Tuning an antibody against a DUF5615 family PIN-like protein

The starting design was an antibody Fv that sat across helices and neighboring loops of its target, a bacterial DUF5615 family PIN-like protein. Every structure here, and every gain, loss or tie in binding, was computed rather than measured.

Target sequence: MKPLDFPLLADENIHPEVIVYLRESGYDIVSVSERGLSGQSDDAILNIAFQDRRIILTHDSDFGRLAILQDLPFVGIIYLRPGHIQASFTIKTIEVIQKQALSVQEKFILVAERTGNSVKIRLRQR

Starting design: VH: EVQLVESGGNLVQPGGSLRLSCEVSGFTLSEYVMSWVRQAPGQGLEWLSIIYTLSVTHYAESVKDRFTISRPDSKNTLYLQMNSLRAEDTGTYFCARPDPELGGAIAVWGQGTTVTVSS VL: DIQMTQSPSSLSASVGDRVTITCQASQDISNRLNWYQQKPGKAPKLLIYGASRLHTGVSSKFSGSGSGTHFTLTISSLQPEDIATYYCQQNYIPYISFGGGTKVEIK

Predicted starting complex, target first:
Amino acid sequence: MKPLDFPLLADENIHPEVIVYLRESGYDIVSVSERGLSGQSDDAILNIAFQDRRIILTHDSDFGRLAILQDLPFVGIIYLRPGHIQASFTIKTIEVIQKQALSVQEKFILVAERTGNSVKIRLRQR
Amino acid sequence: EVQLVESGGNLVQPGGSLRLSCEVSGFTLSEYVMSWVRQAPGQGLEWLSIIYTLSVTHYAESVKDRFTISRPDSKNTLYLQMNSLRAEDTGTYFCARPDPELGGAIAVWGQGTTVTVSS
Amino acid sequence: DIQMTQSPSSLSASVGDRVTITCQASQDISNRLNWYQQKPGKAPKLLIYGASRLHTGVSSKFSGSGSGTHFTLTISSLQPEDIATYYCQQNYIPYISFGGGTKVEIK
Repeated sequence: MKPLDFPLLADENIHPEVIVYLRESGYDIVSVSERGLSGQSDDAILNIAFQDRRIILTHDSDFGRLAILQDLPFVGIIYLRPGHIQASFTIKTIEVIQKQALSVQEKFILVAERTGNSVKIRLRQR
Repeated sequence: EVQLVESGGNLVQPGGSLRLSCEVSGFTLSEYVMSWVRQAPGQGLEWLSIIYTLSVTHYAESVKDRFTISRPDSKNTLYLQMNSLRAEDTGTYFCARPDPELGGAIAVWGQGTTVTVSS
Repeated sequence: DIQMTQSPSSLSASVGDRVTITCQASQDISNRLNWYQQKPGKAPKLLIYGASRLHTGVSSKFSGSGSGTHFTLTISSLQPEDIATYYCQQNYIPYISFGGGTKVEIK
């Protein structure tokens, strides 16, 4: 499967316009705020995502850290960095993921880091 | 009834410009993803451009930097501005409405407008 | 970009024949593959979306299958009204692409 083939749960820090873009592109995505989960701790969000069989889309490095260091169950995590006030910046980072010929299974962590106009992708498969 | 009606197809010289229009009815244009697709005579379908509800746009490499998709607010009309036209741009141009509920498949098409690029 | 290779480019079959058209993607596109029918001088018509889902109002003689990189469209019993060119199309990435088409004719 490709990373974005999984149903997604967008963290609170993902710009709403990014969520609209992905949804209109035909991806299965819901947000923390749409699920009434605003203000929940990162470990609670990680557990809810796992129970719902969704991967987490986030700007927060804490999800990957929690999953690895505390050995918490997860389906997948896409960590986008940096965050940005303009959704167009983050959408460009996601376009690089969309174009990559990546294949993943459950328990993956994908880091997409944009510097200037380039995006570096790192994948950890457990 | 949902309808898409293209217009503005014409004969034009290489290097020239042309603006295509797609007038929509039966829905609010700003609430939908819209696309342009063309077909050269006797050839297959070629996707050209897409515009999302928040005005993010994408273009096929063959037309990037020459074509611009737009839909000004207050008008129920989608546009395709075509600059630096070439003979290979000759064809029928379709306005199209992808449907996110159909995974982005295109269920609504216009009937097309014909562009001929010839010296 | 994702290239879509469609085969055959043309075929002739008898009325009542079962017809199969194939489409191959240059990379894994999951089930994000759509099928269209186009008759001469007309706009394309959506038949199948999501690789296998029949669009509302389309005859059940059409069926789609496949996932990943290999997809098929099947016409269970070819009739004169099915003479058309058929296209596959991926929308897995925002840079959409179509197959080259399959022209279907009756012998």

Binder residues carry H: for the heavy chain or L: for the light chain, and target residues have no prefix. Numbering runs sequentially along each chain, without an antibody numbering scheme.

The heavy chain gathered around the target's E24. H:V33, H:Y52 and H:P100 rested against it, H:T53 hydrogen-bonded to it, and H:L54 covered nearby E17 and V20. The light chain reached K2, the stretch from S25 to Y27, and Q98 and K99. Each mutant was built on the best design so far, the current lead.

The first substitution was Y to L at position H:52, in CDR-H2, where tyrosine lay against Y21 and E24. Compared with the starting design, it produced roughly equivalent predicted binding and was not kept. Leucine let go of E24 but still touched Y21, suggesting that a ring was dispensable here.

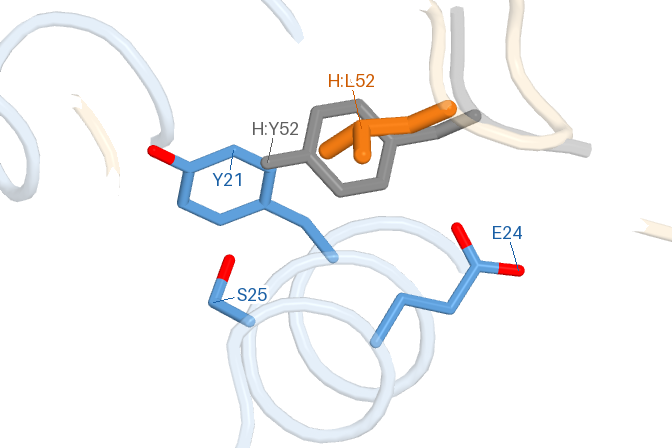
Y to L at H:52 near Y21, E24 and S25, with the old side chain gray, the new one orange and target residues blue. Here and below, any dashes link polar atoms that lie close in one sampled model; the discussion ignores those that don't recur across predictions.

Next came D to Y at L:28, a CDR-L1 position that grazed K2. The modelled hold loosened sharply, and the mutant could not be placed reliably. Losing a negative charge near lysine, or adding a bulky ring, may have been responsible.

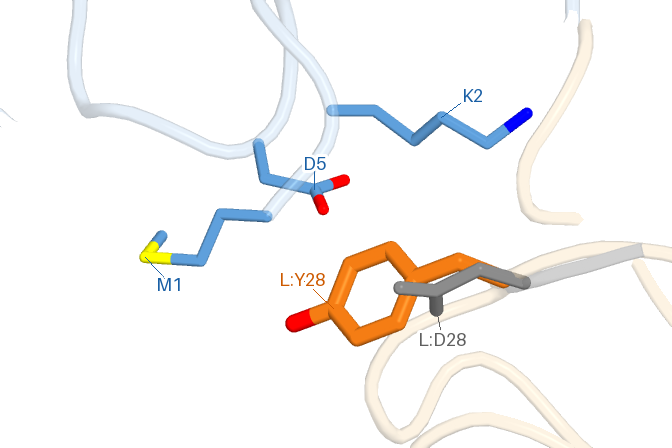
D to Y at L:28, with the target's M1, K2 and D5.

T to V at H:53 changed a CDR-H2 residue that hydrogen-bonded to E24 through both backbone and side chain. This mutant was expected to bind far more weakly than the current lead, and its placement was uncertain. Valine resembles threonine in size but lacks the hydroxyl, pointing to that group's bond with E24 as the likely loss.

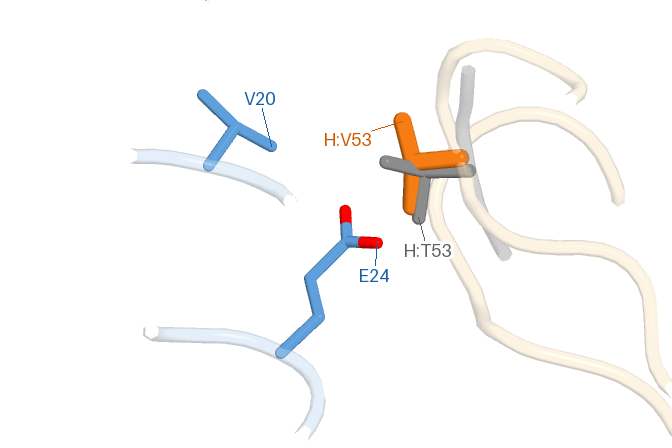
T to V at H:53, with the target's V20 and E24.

In CDR-L3, P to R at L:94 replaced a proline that brushed Y21 and Q98. Judged against the current lead, the predicted hold was far looser, with no dependable binding arrangement. Proline may have shaped the loop, and arginine may also have been unwelcome near the positive K99.

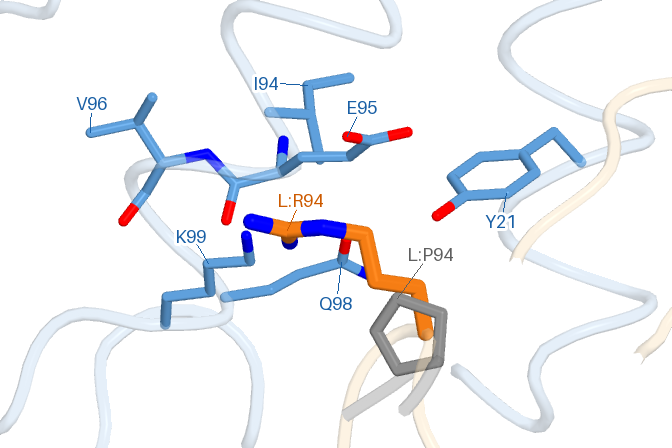
P to R at L:94, with target residues including Y21, E95, Q98 and K99.

V to L at H:56 lengthened a CDR-H2 side chain that scarcely reached Y21 and I91. The target was predicted to be held more tightly, and this mutant became the current lead. Leucine settled against both residues, its extra carbon plausibly closing a hydrophobic gap. Elsewhere, L:Q27 and L:Y92 gained hydrogen bonds to Q98, and L:P94 met Y21.

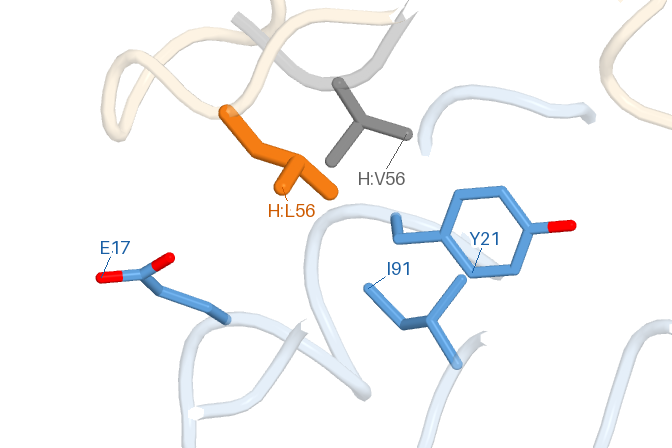
V to L at H:56, with the target's E17, Y21 and I91.

In the same loop, L to I at H:54 reshaped the residue covering E17 and V20. It produced tighter computed binding and was carried forward. Isoleucine touched the same pair, while L:Y95 regained K99 and other contacts with Y21, E24 and Q98 disappeared. Its branching may have suited the helix surface better, but the contacts alone did not explain the gain.

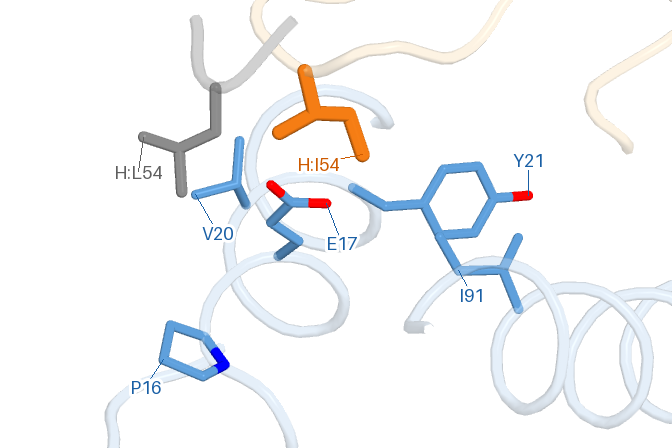
L to I at H:54, with target residues including E17, V20 and Y21.

P to L at H:100 altered the CDR-H3 residue resting on E24. With it, the predicted hold loosened. Leucine still touched E24, but light-chain contacts with D5, E95 and Q98 vanished as L:Q27 gained a hydrogen bond to K2. Proline's rigidity may have helped position the two chains on the target.

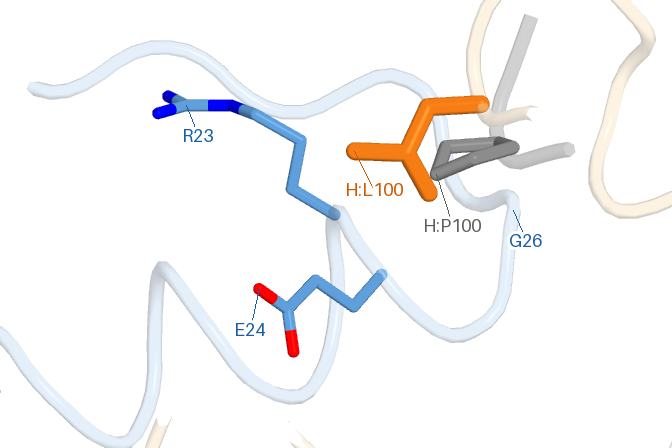
P to L at H:100, with the target's R23, E24 and G26.

Y to F at L:95 removed the hydroxyl from a CDR-L3 tyrosine lying against K99. The mutant was expected to bind about as tightly as the current lead, which stayed in place. Phenylalanine made no consistent target contact, and two neighboring contacts lapsed, but new light-chain hydrogen bonds to K2 and D5 may have compensated.

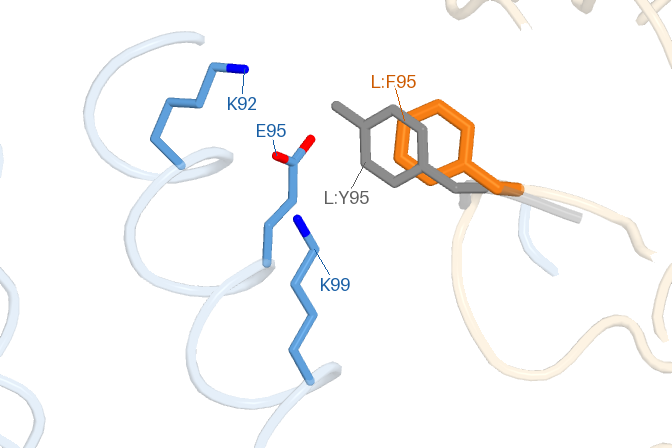
Y to F at L:95, with the target's K92, E95 and K99.

Also in CDR-L3, Y to D at L:92 replaced a residue that leaned on K2 and Q98 and made a backbone hydrogen bond to Y27. The modelled hold was firmer, making this mutant the current lead. Aspartate kept the backbone bond and formed a salt bridge with K2, an attraction that apparently outweighed sitting near the negative D5. L:P94 took over the Q98 contact from L:I93, and L:R32 lost its bond to G26.

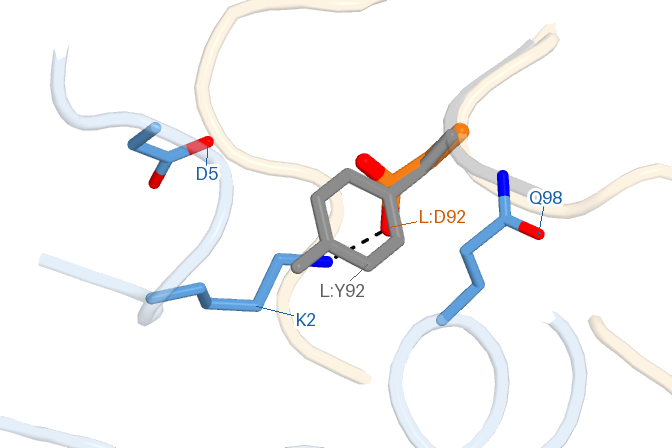
Y to D at L:92, with the target's K2, D5 and Q98.

L to K at H:56 put a charge where leucine met Y21 and I91. The target was predicted to be held far more weakly, and no trustworthy arrangement emerged. Together with leucine's advantage over valine, this suggested that the patch rewarded extra reach only from a nonpolar side chain.

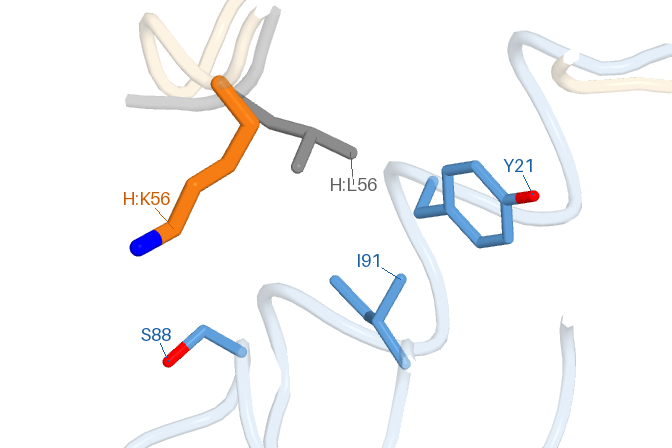
L to K at H:56, with the target's Y21, S88 and I91.

Y to H at H:52 changed a ring that by then rested only on Y21. It produced about equivalent predicted binding and was set aside. Histidine retained Y21 and added a hydrogen bond to E24, which perhaps only repaid the cost of taking those polar groups out of water.

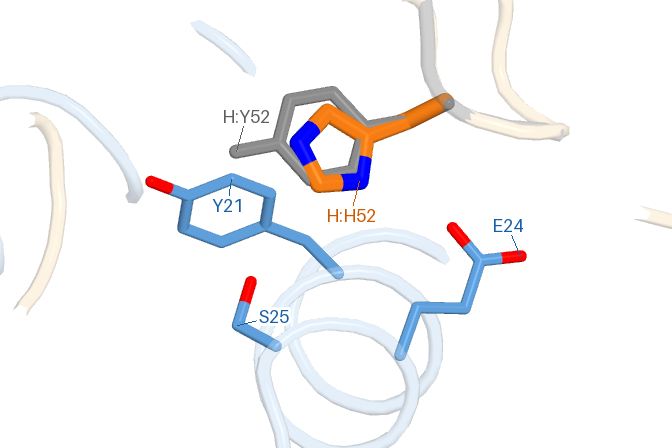
Y to H at H:52, with the target's Y21, E24 and S25.

I to T at H:54 introduced a smaller, more polar residue where isoleucine now touched E17, V20 and Y21. The computed hold was essentially unchanged, and isoleucine stayed. Threonine lost Y21 but kept the other two. Like isoleucine and unlike leucine, it branches at the first side-chain carbon, so shape may have mattered more than hydrophobicity.

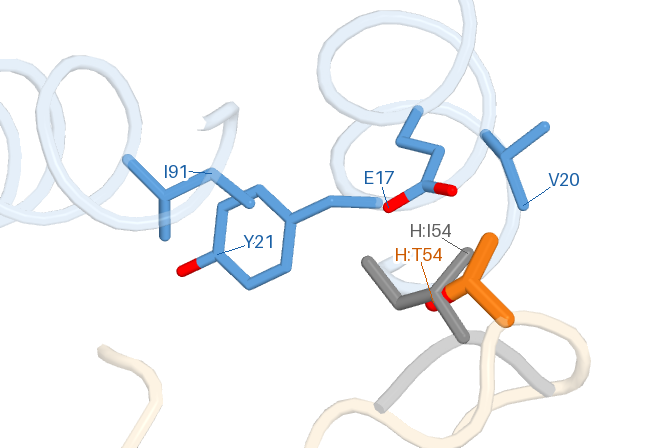
I to T at H:54, with the target's E17, V20, Y21 and I91.

Y to K at H:52 exchanged the ring against Y21 for a flexible, charged chain. This mutant was expected to bind much more weakly, and it had no reliable position on the target. Since leucine and histidine were tolerated, burying a charge was a plausible cause, even with E24 nearby.

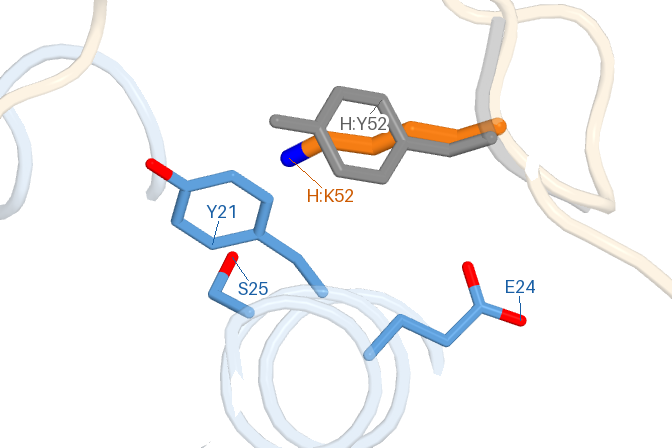
Y to K at H:52, with the target's Y21, E24 and S25.

In CDR-L1, R to L at L:32 replaced an arginine lying along Y27. Against the current lead, the predicted hold was far looser, leaving no dependable contacts to inspect. Leucine may have lacked the reach or the positive charge suited to this site near D5 and the backbone of S25 and G26.

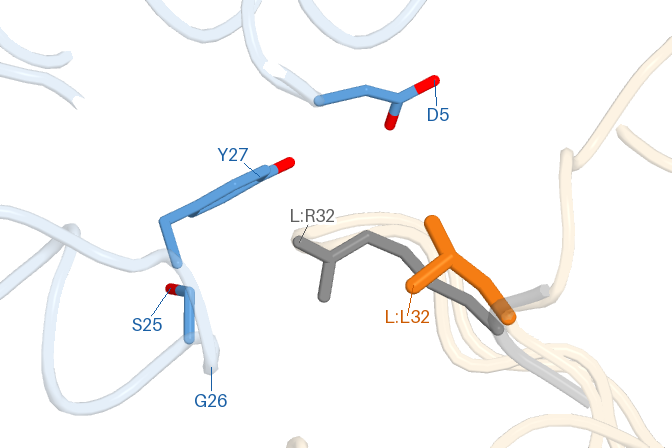
R to L at L:32, with the target's D5, S25, G26 and Y27.

I to W at L:29 enlarged a CDR-L1 residue that only skimmed K2. The target was predicted to be held more weakly. Tryptophan still hardly reached K2, while L:D28 lost its contacts there and L:D92 lost its bond to Y27. The bulk probably displaced these neighbors, at a cost that new contacts with E24 and S25 did not cover.

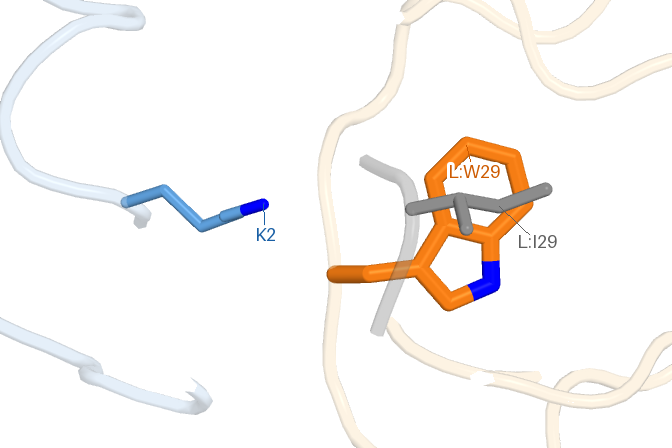
I to W at L:29, with the target's K2.

Y to F at H:52 took the hydroxyl off the ring touching Y21. It produced much the same modelled binding and was not adopted. Phenylalanine touched both Y21 and E24, and L:I93 gained contacts, but losses at I91 and Y27 may have offset these.

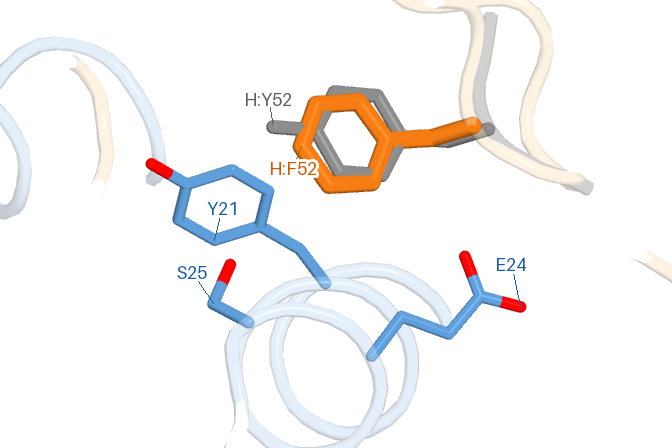
Y to F at H:52, with the target's Y21, E24 and S25.

The best design overall carried V to L at H:56, L to I at H:54 and Y to D at L:92. It was predicted to bind far better than the start, and its interface was modelled with confidence.

Final design: VH: EVQLVESGGNLVQPGGSLRLSCEVSGFTLSEYVMSWVRQAPGQGLEWLSIIYTISLTHYAESVKDRFTISRPDSKNTLYLQMNSLRAEDTGTYFCARPDPELGGAIAVWGQGTTVTVSS VL: DIQMTQSPSSLSASVGDRVTITCQASQDISNRLNWYQQKPGKAPKLLIYGASRLHTGVSSKFSGSGSGTHFTLTISSLQPEDIATYYCQQNDIPYISFGGGTKVEIK

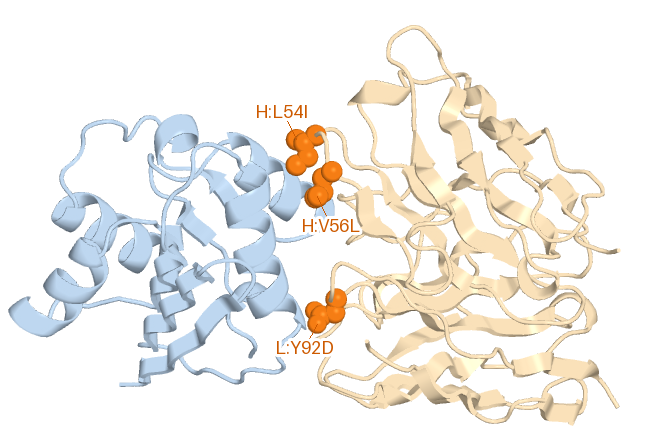
The whole final complex, with the target pale blue, the binder pale orange and side chains that differ from the start as orange spheres.

For this target, the predictions favored a heavy chain fitted closely to the helix from E17 to E24. That meant threonine at H:53 to hydrogen-bond with E24, leucine at H:56 to span Y21 and I91, and isoleucine or threonine at H:54 over E17 and V20. H:52 accepted several uncharged side chains that could cover Y21. On the light chain, they favored aspartate at L:92 to pair with K2 and arginine at L:32 beside Y27, while the hydroxyl at L:95 was optional. They argued against lysine at H:52 or H:56, large aromatics at L:28 or L:29, and trading the prolines at H:100 and L:94 for longer side chains.